Q: What stands out at this site on the target?

A: A phenylalanine on a loop, followed directly by a leucine and a valine. The target is a FYVE-type zinc finger domain-containing protein from Oryzias, and the site also takes in a neighbouring helical stretch. Every structure and outcome here comes from a model's predictions, with no experimental check.

Q: The target sequence is GVINTGNQWRTEDPLQKKLQVCETEILELKTRIKREDIKRELLGNRTSLTESHCIRCLQAFKFLVNIKRQCLDCQLYVCRSCSHFNKNEQGWLCDPCHMTR

The starting binder, 93 residues long, is NSVFEIELANKEGQLEMIQLAKESGYTELAKELREEYKEDIRLSKKESKIFMKILKKPKSERKKELKKRVKELKKLGLSKEEIEEFKEIVRKL

This is the structural model for those sequences.
Amino acid sequence: GVINTGNQWRTEDPLQKKLQVCETEILELKTRIKREDIKRELLGNRTSLTESHCIRCLQAFKFLVNIKRQCLDCQLYVCRSCSHFNKNEQGWLCDPCHMTR
Amino acid sequence: NSVFEIELANKEGQLEMIQLAKESGYTELAKELREEYKEDIRLSKKESKIFMKILKKPKSERKKELKKRVKELKKLGLSKEEIEEFKEIVRKL
């Protein structure tokens, strides 16, 4: 039930609070997806951008921190979080190429 | 120096992306990208200072200097993996 407070404008129902958190998380995810779609549109096939941004997460590469690496299979540039190190071949694979092997 | 040339090209790419976002009418995205650029420049300047302190040493002394600077890299927020990448870059030069 509803818990009565002095102001009666705040719900104490734990389920209602969980629903509000879930709604906020969904909106944030939709916003992130829209931003990624826009970045992908702007990136296009421009070499200056595909060599300065991770092709998978679209984040700009940084100096000496999470630097770019070139996928062994597709040759596109990816960041650390979008890649896996292959010990046998001593090189990096982007997530899709890693999954395909 | 190919490391600094790569960094310059990356920064030019970031600025190009900001400009394209502005020209295409994506004002909030352009603002977010500019703030990210400012933070990246701040970090890049601090890393560059540490990097140059190590490179100014003779090659035979760089391993000792790098060990000394690891604490500074940790303070900047670099992960253990990022510090190992930094070390590998220094070793190759």
């Amino acid at each position: 039930g509803v818990i009565n407070t002095g102001n009666q404008w705040r719900t104490e129902d734990p389920l209602q609070k969980k629903l509000q958190v879930c709604e906020t998380e969904i909106l944030e995810l939709k916003t992130r997806i829209k931003r990624e779609d826009i970045k992908r549109e702007l990136l296009g096939n421009r070499t200056s951008l595909t060599e300065s941004h991770c092709i998978r997460c679209l984040q700009a590469f940084k100096f000496l921190v999470n630097i770019k690496r070139q996928c062994l299979d597709c040759q596109l540039y990816v960041c650390r979080s979008c890649s896996h190190f292959n010990k046998n071949e001593q090189g990096w694979l982007c997530d899709p190429c890693h999954m395909t092997r | 120096n190919s490391v600094f040339e790569i960094e310059l090209a990356n920064k030019e790419g970031q600025l190009e992306m900001i400009q394209l976002a502005k020209e295409s009418g994506y004002t909030e995205l352009a603002k977010e990208l500019r703030e990210e650029y400012k933070e990246d420049i701040r970090l890049s300047k601090k890393e560059s200072k540490i990097f140059m302190k190590i490179l100014k040493k003779p090659k035979s002394e760089r391993k000792k200097e790098l060990k000394k600077r690891v604490k500074e890299l940790k303070k900047l927020g670099l992960s253990k993996e990022e510090i190992e990448e930094f070390k590998e870059i220094v070793r190759k030069l």

How do they fit together?

A: The binder's Phe4, Glu7, Ser44 and Glu47 surround that phenylalanine, the target's Phe63, while its Phe51, Phe86 and Ile89 meet the target's Leu64. Binder residues Met17, Tyr26 and Leu29 cover the helical stretch, and Glu85 pairs with the target's Arg69 and Arg80. Each mutant carries swaps in the binder and is compared with the template, meaning the best design so far.

Q: What does Leu29Trp do?

A: It brings a large predicted loss. Leu29, in the binder's second helix, rests against the target's Arg35, Ile38 and Lys39. Tryptophan keeps only Lys39, suggesting that its broad ring fits this space poorly.

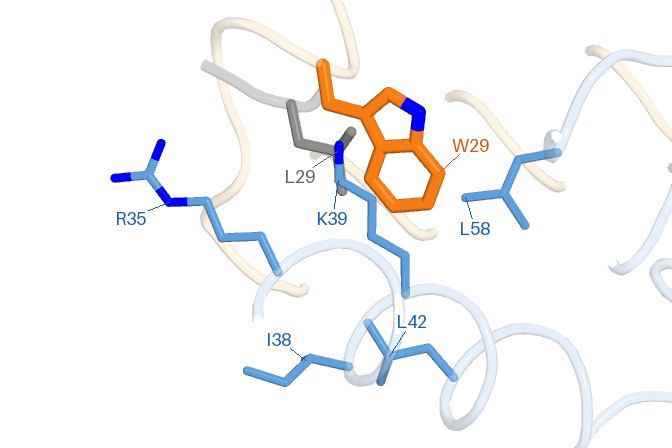
Leu29Trp near the target's Arg35, Ile38 and Lys39, with the old side chain gray, the new one orange and target residues blue. The close-ups each come from a single predicted structure, whose polar contacts are dashed; the text goes by what most predictions agree on, which may be fewer bonds.

Q: How about Gln14Asp + Glu82Asn?

A: That mutant is far inferior by the score. In the template, Gln14 of the first helix touches the target's Ala60, and Glu82 of the fourth touches its Val65. Both replacements are shorter, but the mutant has no reliable docking position, and neither swap can be singled out.

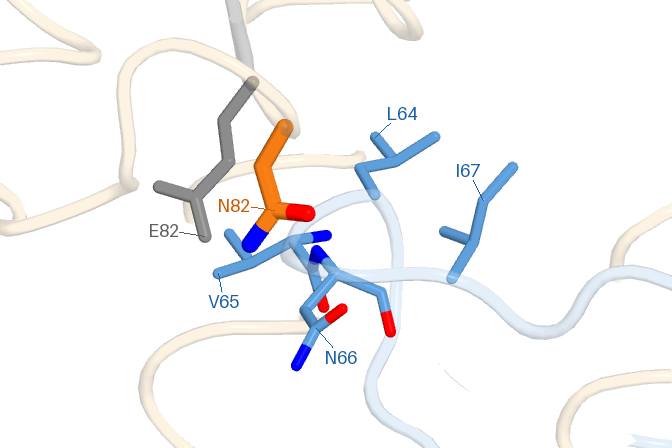
Glu82Asn, overlaid on the template's pose, near the target's Val65 and Asn66.

Q: And Glu36Tyr + Glu81Asn?

A: The pair is predicted to be very harmful. The binder's Glu36 has no stable contact to lose, while its Glu81 lies against the target's Arg80. Removing an acid beside arginine could matter, as could the added ring, but the model cannot place this mutant with confidence.

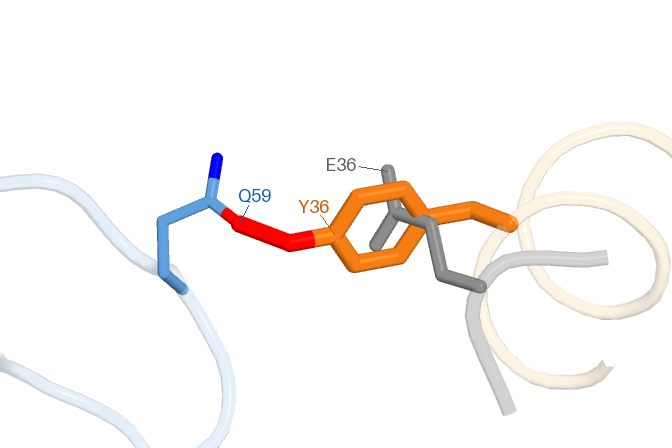
Glu36Tyr beside the target's Gln59.

Q: What happens with Leu33Lys?

A: The predicted loss is large, and the binding arrangement becomes uncertain. Leu33, in the second helix, only grazes the target's Lys39. A new positive charge there may repel that lysine, or the leucine may support the binder's own fold.

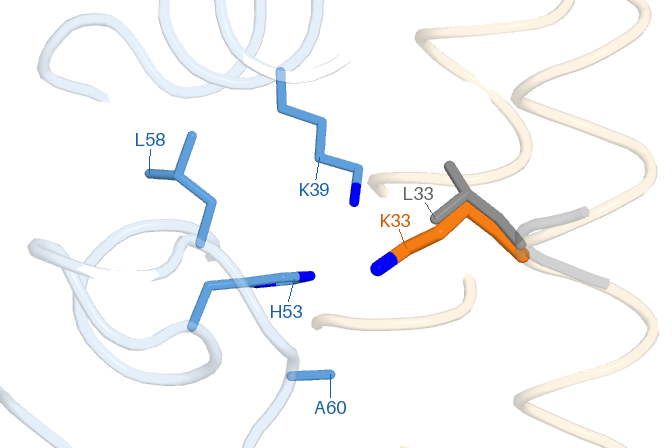
Leu33Lys near the target's Lys39, His53 and Leu58.

Q: How does Glu7Val + Gly13Tyr fare?

A: By the score it is much inferior. In the first helix, Glu7 leans on the target's Phe63, and Gly13 skims its Ser48, Leu49, Ser52 and His53. Tyrosine might crowd that close approach, though no dependable pose emerges and the valine may share the blame.

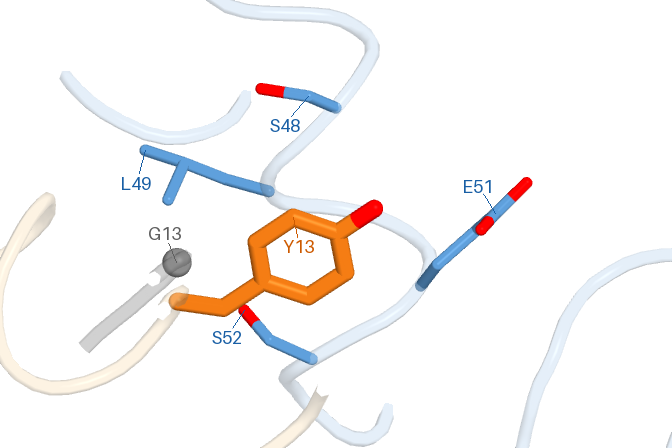
Gly13Tyr facing the target's Ser48, Leu49 and Ser52.

Q: What about Ser24Lys?

A: This is a predicted gain, and the mutant becomes the template. Ser24, in the first helix, hardly reaches the target's Leu42, whereas lysine lays its long carbon chain against it. The binder's Leu20 also gains Leu42, its Met17 reaches the target's Lys39, and its Tyr37 hydrogen-bonds to the target's His53, although Gln14 leaves Ala60. Better coverage of the helical stretch probably contributes.

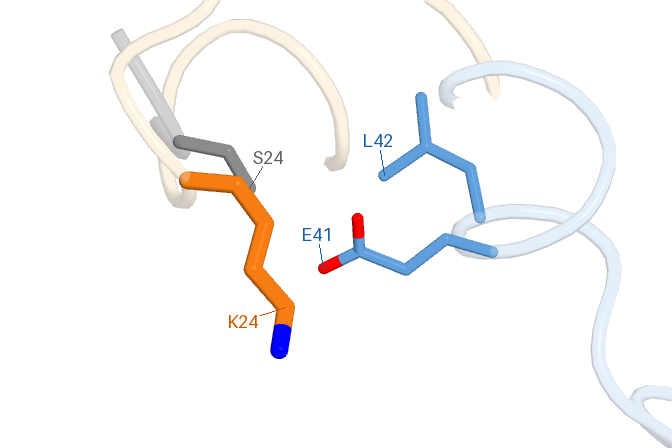
Ser24Lys beside the target's Glu41 and Leu42.

Q: With Lys24 in place, what does Ala21Leu + Glu81Trp do?

A: It is predicted to be harmful. Leu21 and Trp81 turn glancing contacts with the target's Leu42 and Arg80, respectively, into real packing. However, the binder's Met17 loses the target's Lys39, and its Tyr26 loses a hydrogen bond to the target's Glu41. The added bulk may unsettle existing contacts.

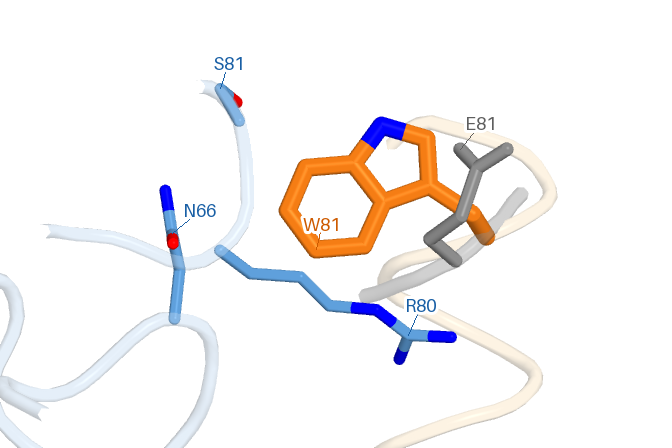
Glu81Trp near the target's Asn66, Arg80 and Ser81.

Q: And Ile6Glu?

A: The swap is predicted to be harmless, with essentially no change, so the template stays. Ile6, in the first helix, just brushes the target's Phe63, while glutamate forms a salt bridge with its Lys68. The binder's Phe4 gains Phe63 as Asn10 and Lys11 lose it, so the changes may cancel.

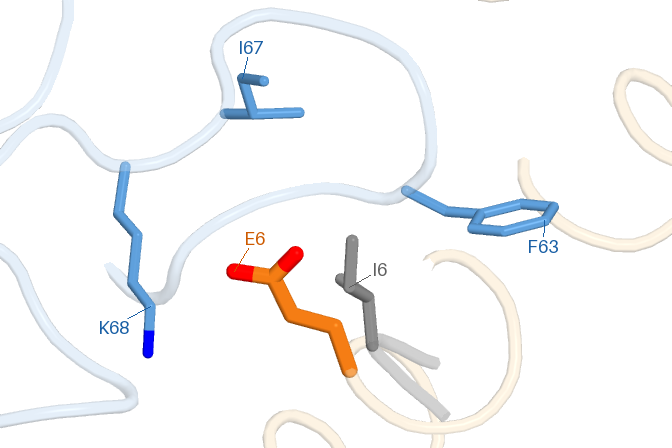
Ile6Glu near the target's Phe63 and Lys68.

Q: How does Met17Tyr compare?

A: It is far inferior by the score. Met17, in the first helix, nestles among the target's Lys39, Leu42, Leu43, Leu49 and His53. Tyrosine keeps all but Lys39, yet the binder's Tyr26 loses its hydrogen bond and its Leu29 leaves the target's Ile38. A rigid ring presumably adapts less well than flexible methionine.

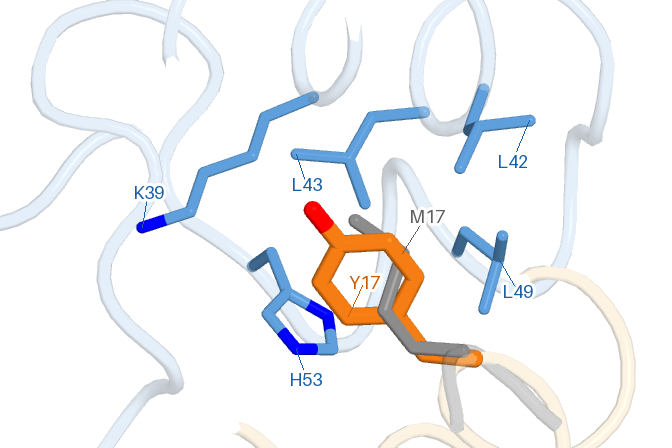
Met17Tyr among the target's Lys39, Leu42, Leu43, Leu49 and His53.

Q: What comes of Glu16Ala + Glu36His?

A: A large predicted loss. The binder's Glu16 makes a salt bridge with the target's Arg46, hydrogen-bonds to its Ser48 and covers its Leu49, while alanine merely grazes Leu49. Glu36, which in this template pairs with the target's Arg35, gives way to a histidine that hydrogen-bonds to its Gln59. Both swaps remove a charge pair, so either could be responsible.

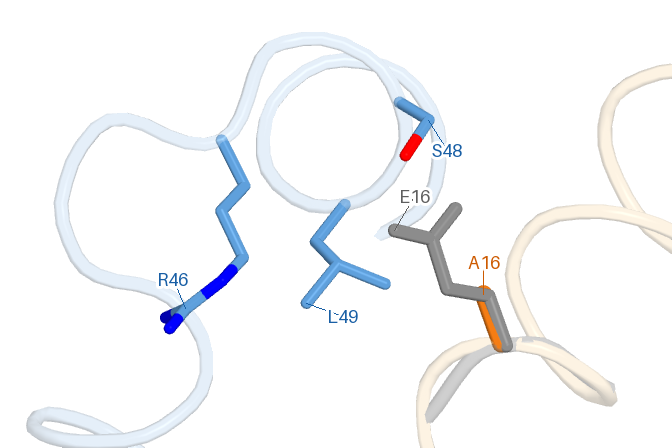
Glu16Ala near the target's Arg46, Ser48 and Leu49.

Q: What about Tyr26Phe?

A: It is about level by the score, and the template is kept. On the loop after the binder's first helix, phenylalanine still covers the target's Ile38 and Leu42 but loses Glu41, including the hydrogen bond. The hydroxyl appears dispensable.

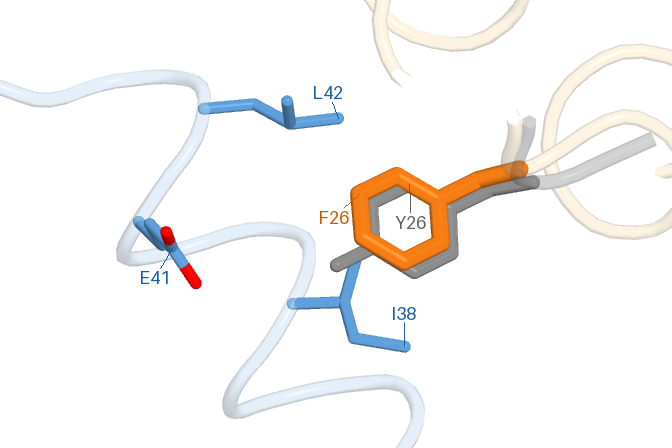
Tyr26Phe beside the target's Ile38, Glu41 and Leu42.

Q: And Leu29Phe?

A: It is predicted to be strongly harmful. The ring keeps leucine's contacts with the target's Arg35, Ile38 and Lys39, and adds Leu42. Elsewhere, the binder's Met17 loses the target's Leu43, and its Glu47 loses a salt bridge to the target's Lys62. The local contacts do not explain the outcome, but together with tryptophan it suggests that aromatic bulk is unwelcome here.

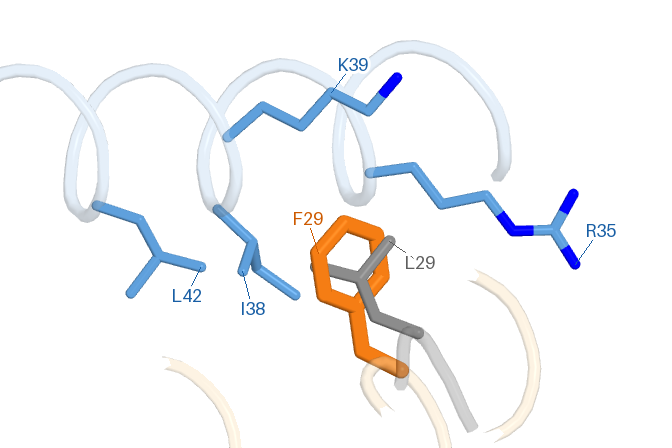
Leu29Phe near the target's Arg35, Ile38, Lys39 and Leu42.

Q: What does Glu85Leu do?

A: The result is a large predicted loss. Glu85, in the fourth helix, forms salt bridges with the target's Arg69 and Arg80, hydrogen-bonds to the backbone of its Asn66 and touches its Val65. Leucine can make none of those polar bonds, which may be why the model finds no convincing placement.

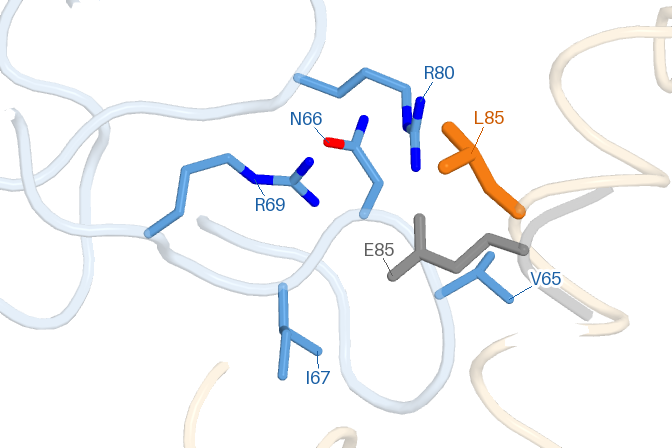
Glu85Leu, overlaid on the template's pose, near the target's Asn66, Arg69 and Arg80.

Q: How about Asn10Ala + Glu85Thr?

A: This mutant is greatly inferior by the score. The binder's Asn10 touches the target's Phe63 and hydrogen-bonds to the backbone of its Lys62, whereas alanine only skims its Phe61. Thr85 hydrogen-bonds to the target's Arg80 and Val65 backbone but makes no salt bridges. That fits a need for negative charge at 85, though the alanine may contribute too.

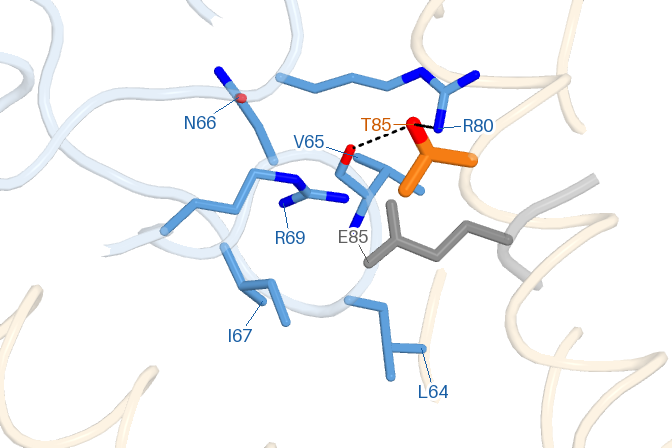
Glu85Thr near the target's Val65, Arg69 and Arg80.

Q: What happens with Leu78Asp?

A: It is predicted to be severely harmful, leaving no trustworthy pose. Leu78, on the loop before the fourth helix, has only faint contact with the target's Lys62 and Val65. That explains little, though a charge here might disturb the binder's own packing.

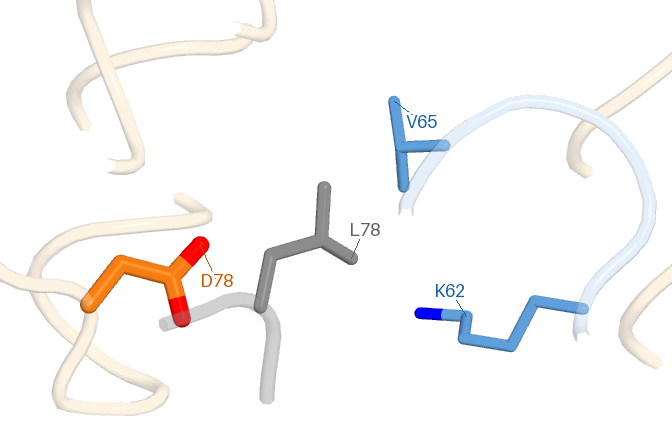
Leu78Asp, overlaid on the template's pose, near the target's Lys62 and Val65.

Q: And Lys24Glu?

A: That is a predicted loss. Glutamate still lies against the target's Leu42, but the binder's Glu16, Met17 and Leu20 lose the target's Arg46, Lys39 and Leu42, respectively. Reach alone seems insufficient, and the target's nearby Glu41 may favor a positive neighbour over a negative one.

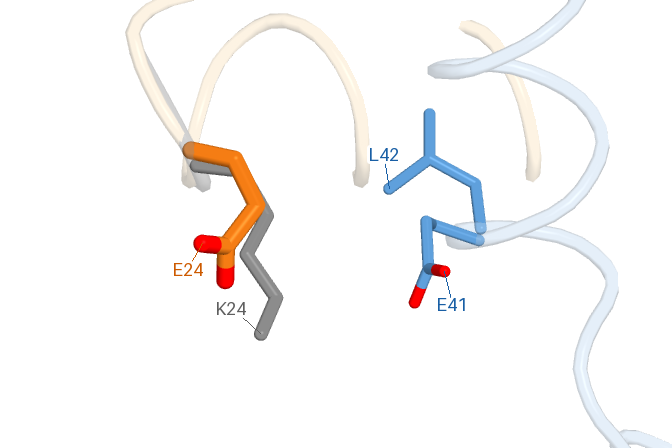
Lys24Glu beside the target's Glu41 and Leu42.

Q: How does Met17Asp + Lys24Tyr fare?

A: The predicted loss is large, and the docking is unresolved. Aspartate puts a short, charged group where methionine meets the target's Leu42, Leu43 and Leu49, which is probably costly. Tyrosine also replaces the lysine lying on Leu42, so the effects cannot be separated.

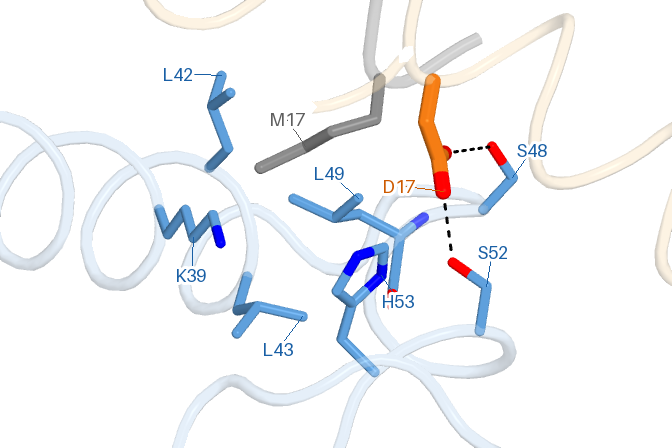
Met17Asp near the target's Leu42, Leu43 and Leu49.

Q: What about Glu36Asp + Glu47Val?

A: It is superior by the score and becomes the template. Both swaps, in the second helix, give up salt bridges: position 36 with the target's Arg35, and position 47 with its Lys62. Asp36 has no lasting contact, but Val47 settles against the target's Leu64 and Val65. The binder's Val3 and Phe4 take up the target's Phe63 as Asn10 and Lys11 release it. A closer hydrophobic fit is a plausible cause, although neither swap appears alone.

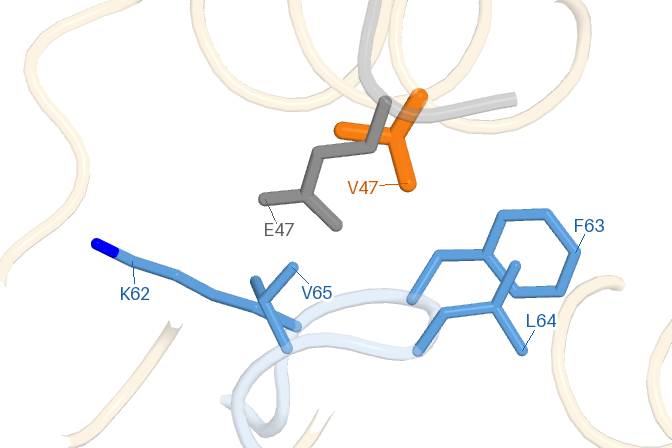
Glu47Val near the target's Lys62, Phe63, Leu64 and Val65.

Q: Which design is best overall?

A: The one carrying Ser24Lys + Glu36Asp + Glu47Val. It is superior to the start by the score, and its interface is predicted with confidence.

Its sequence is NSVFEIELANKEGQLEMIQLAKEKGYTELAKELREDYKEDIRLSKKVSKIFMKILKKPKSERKKELKKRVKELKKLGLSKEEIEEFKEIVRKL

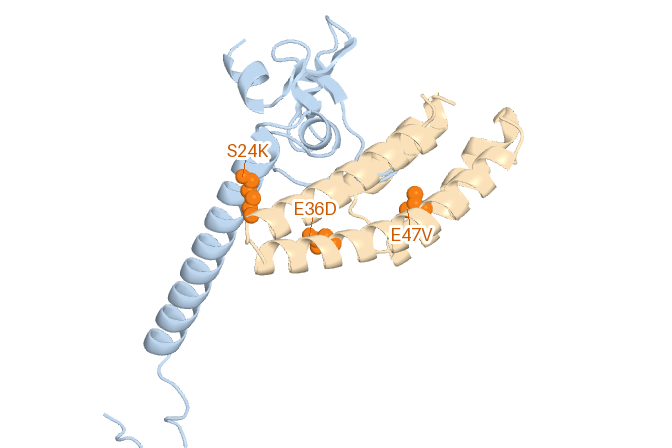
The final complex, with the target pale blue, the binder pale orange and side chains that differ from the start as orange spheres.

Q: So what does this target want from a binder?

A: The predictions favor hydrophobic cover on two patches. The target's loop of Phe63, Leu64 and Val65 is met by the binder's Val3, Phe4, Val47, Phe51, Phe86 and Ile89, with Val47 supported only alongside Asp36. On the helical stretch around the target's Ile38, Leu42 and Leu49, they favor flexible methionine at binder position 17, leucine at 29 and lysine at 24, while tyrosine or phenylalanine serves at 26.

Around these patches, they favor acids facing the target's arginines: most clearly Glu85 against Arg69 and Arg80, and less certainly Glu16 against Arg46. They disfavor the aromatic rings tried at binder positions 17 and 29, glutamate at 24, and a charge in place of Leu33 or Leu78, even though those leucines make little contact with the target. A new salt bridge or extra packing is no assurance of a predicted gain, particularly when neighbouring contacts are lost in exchange.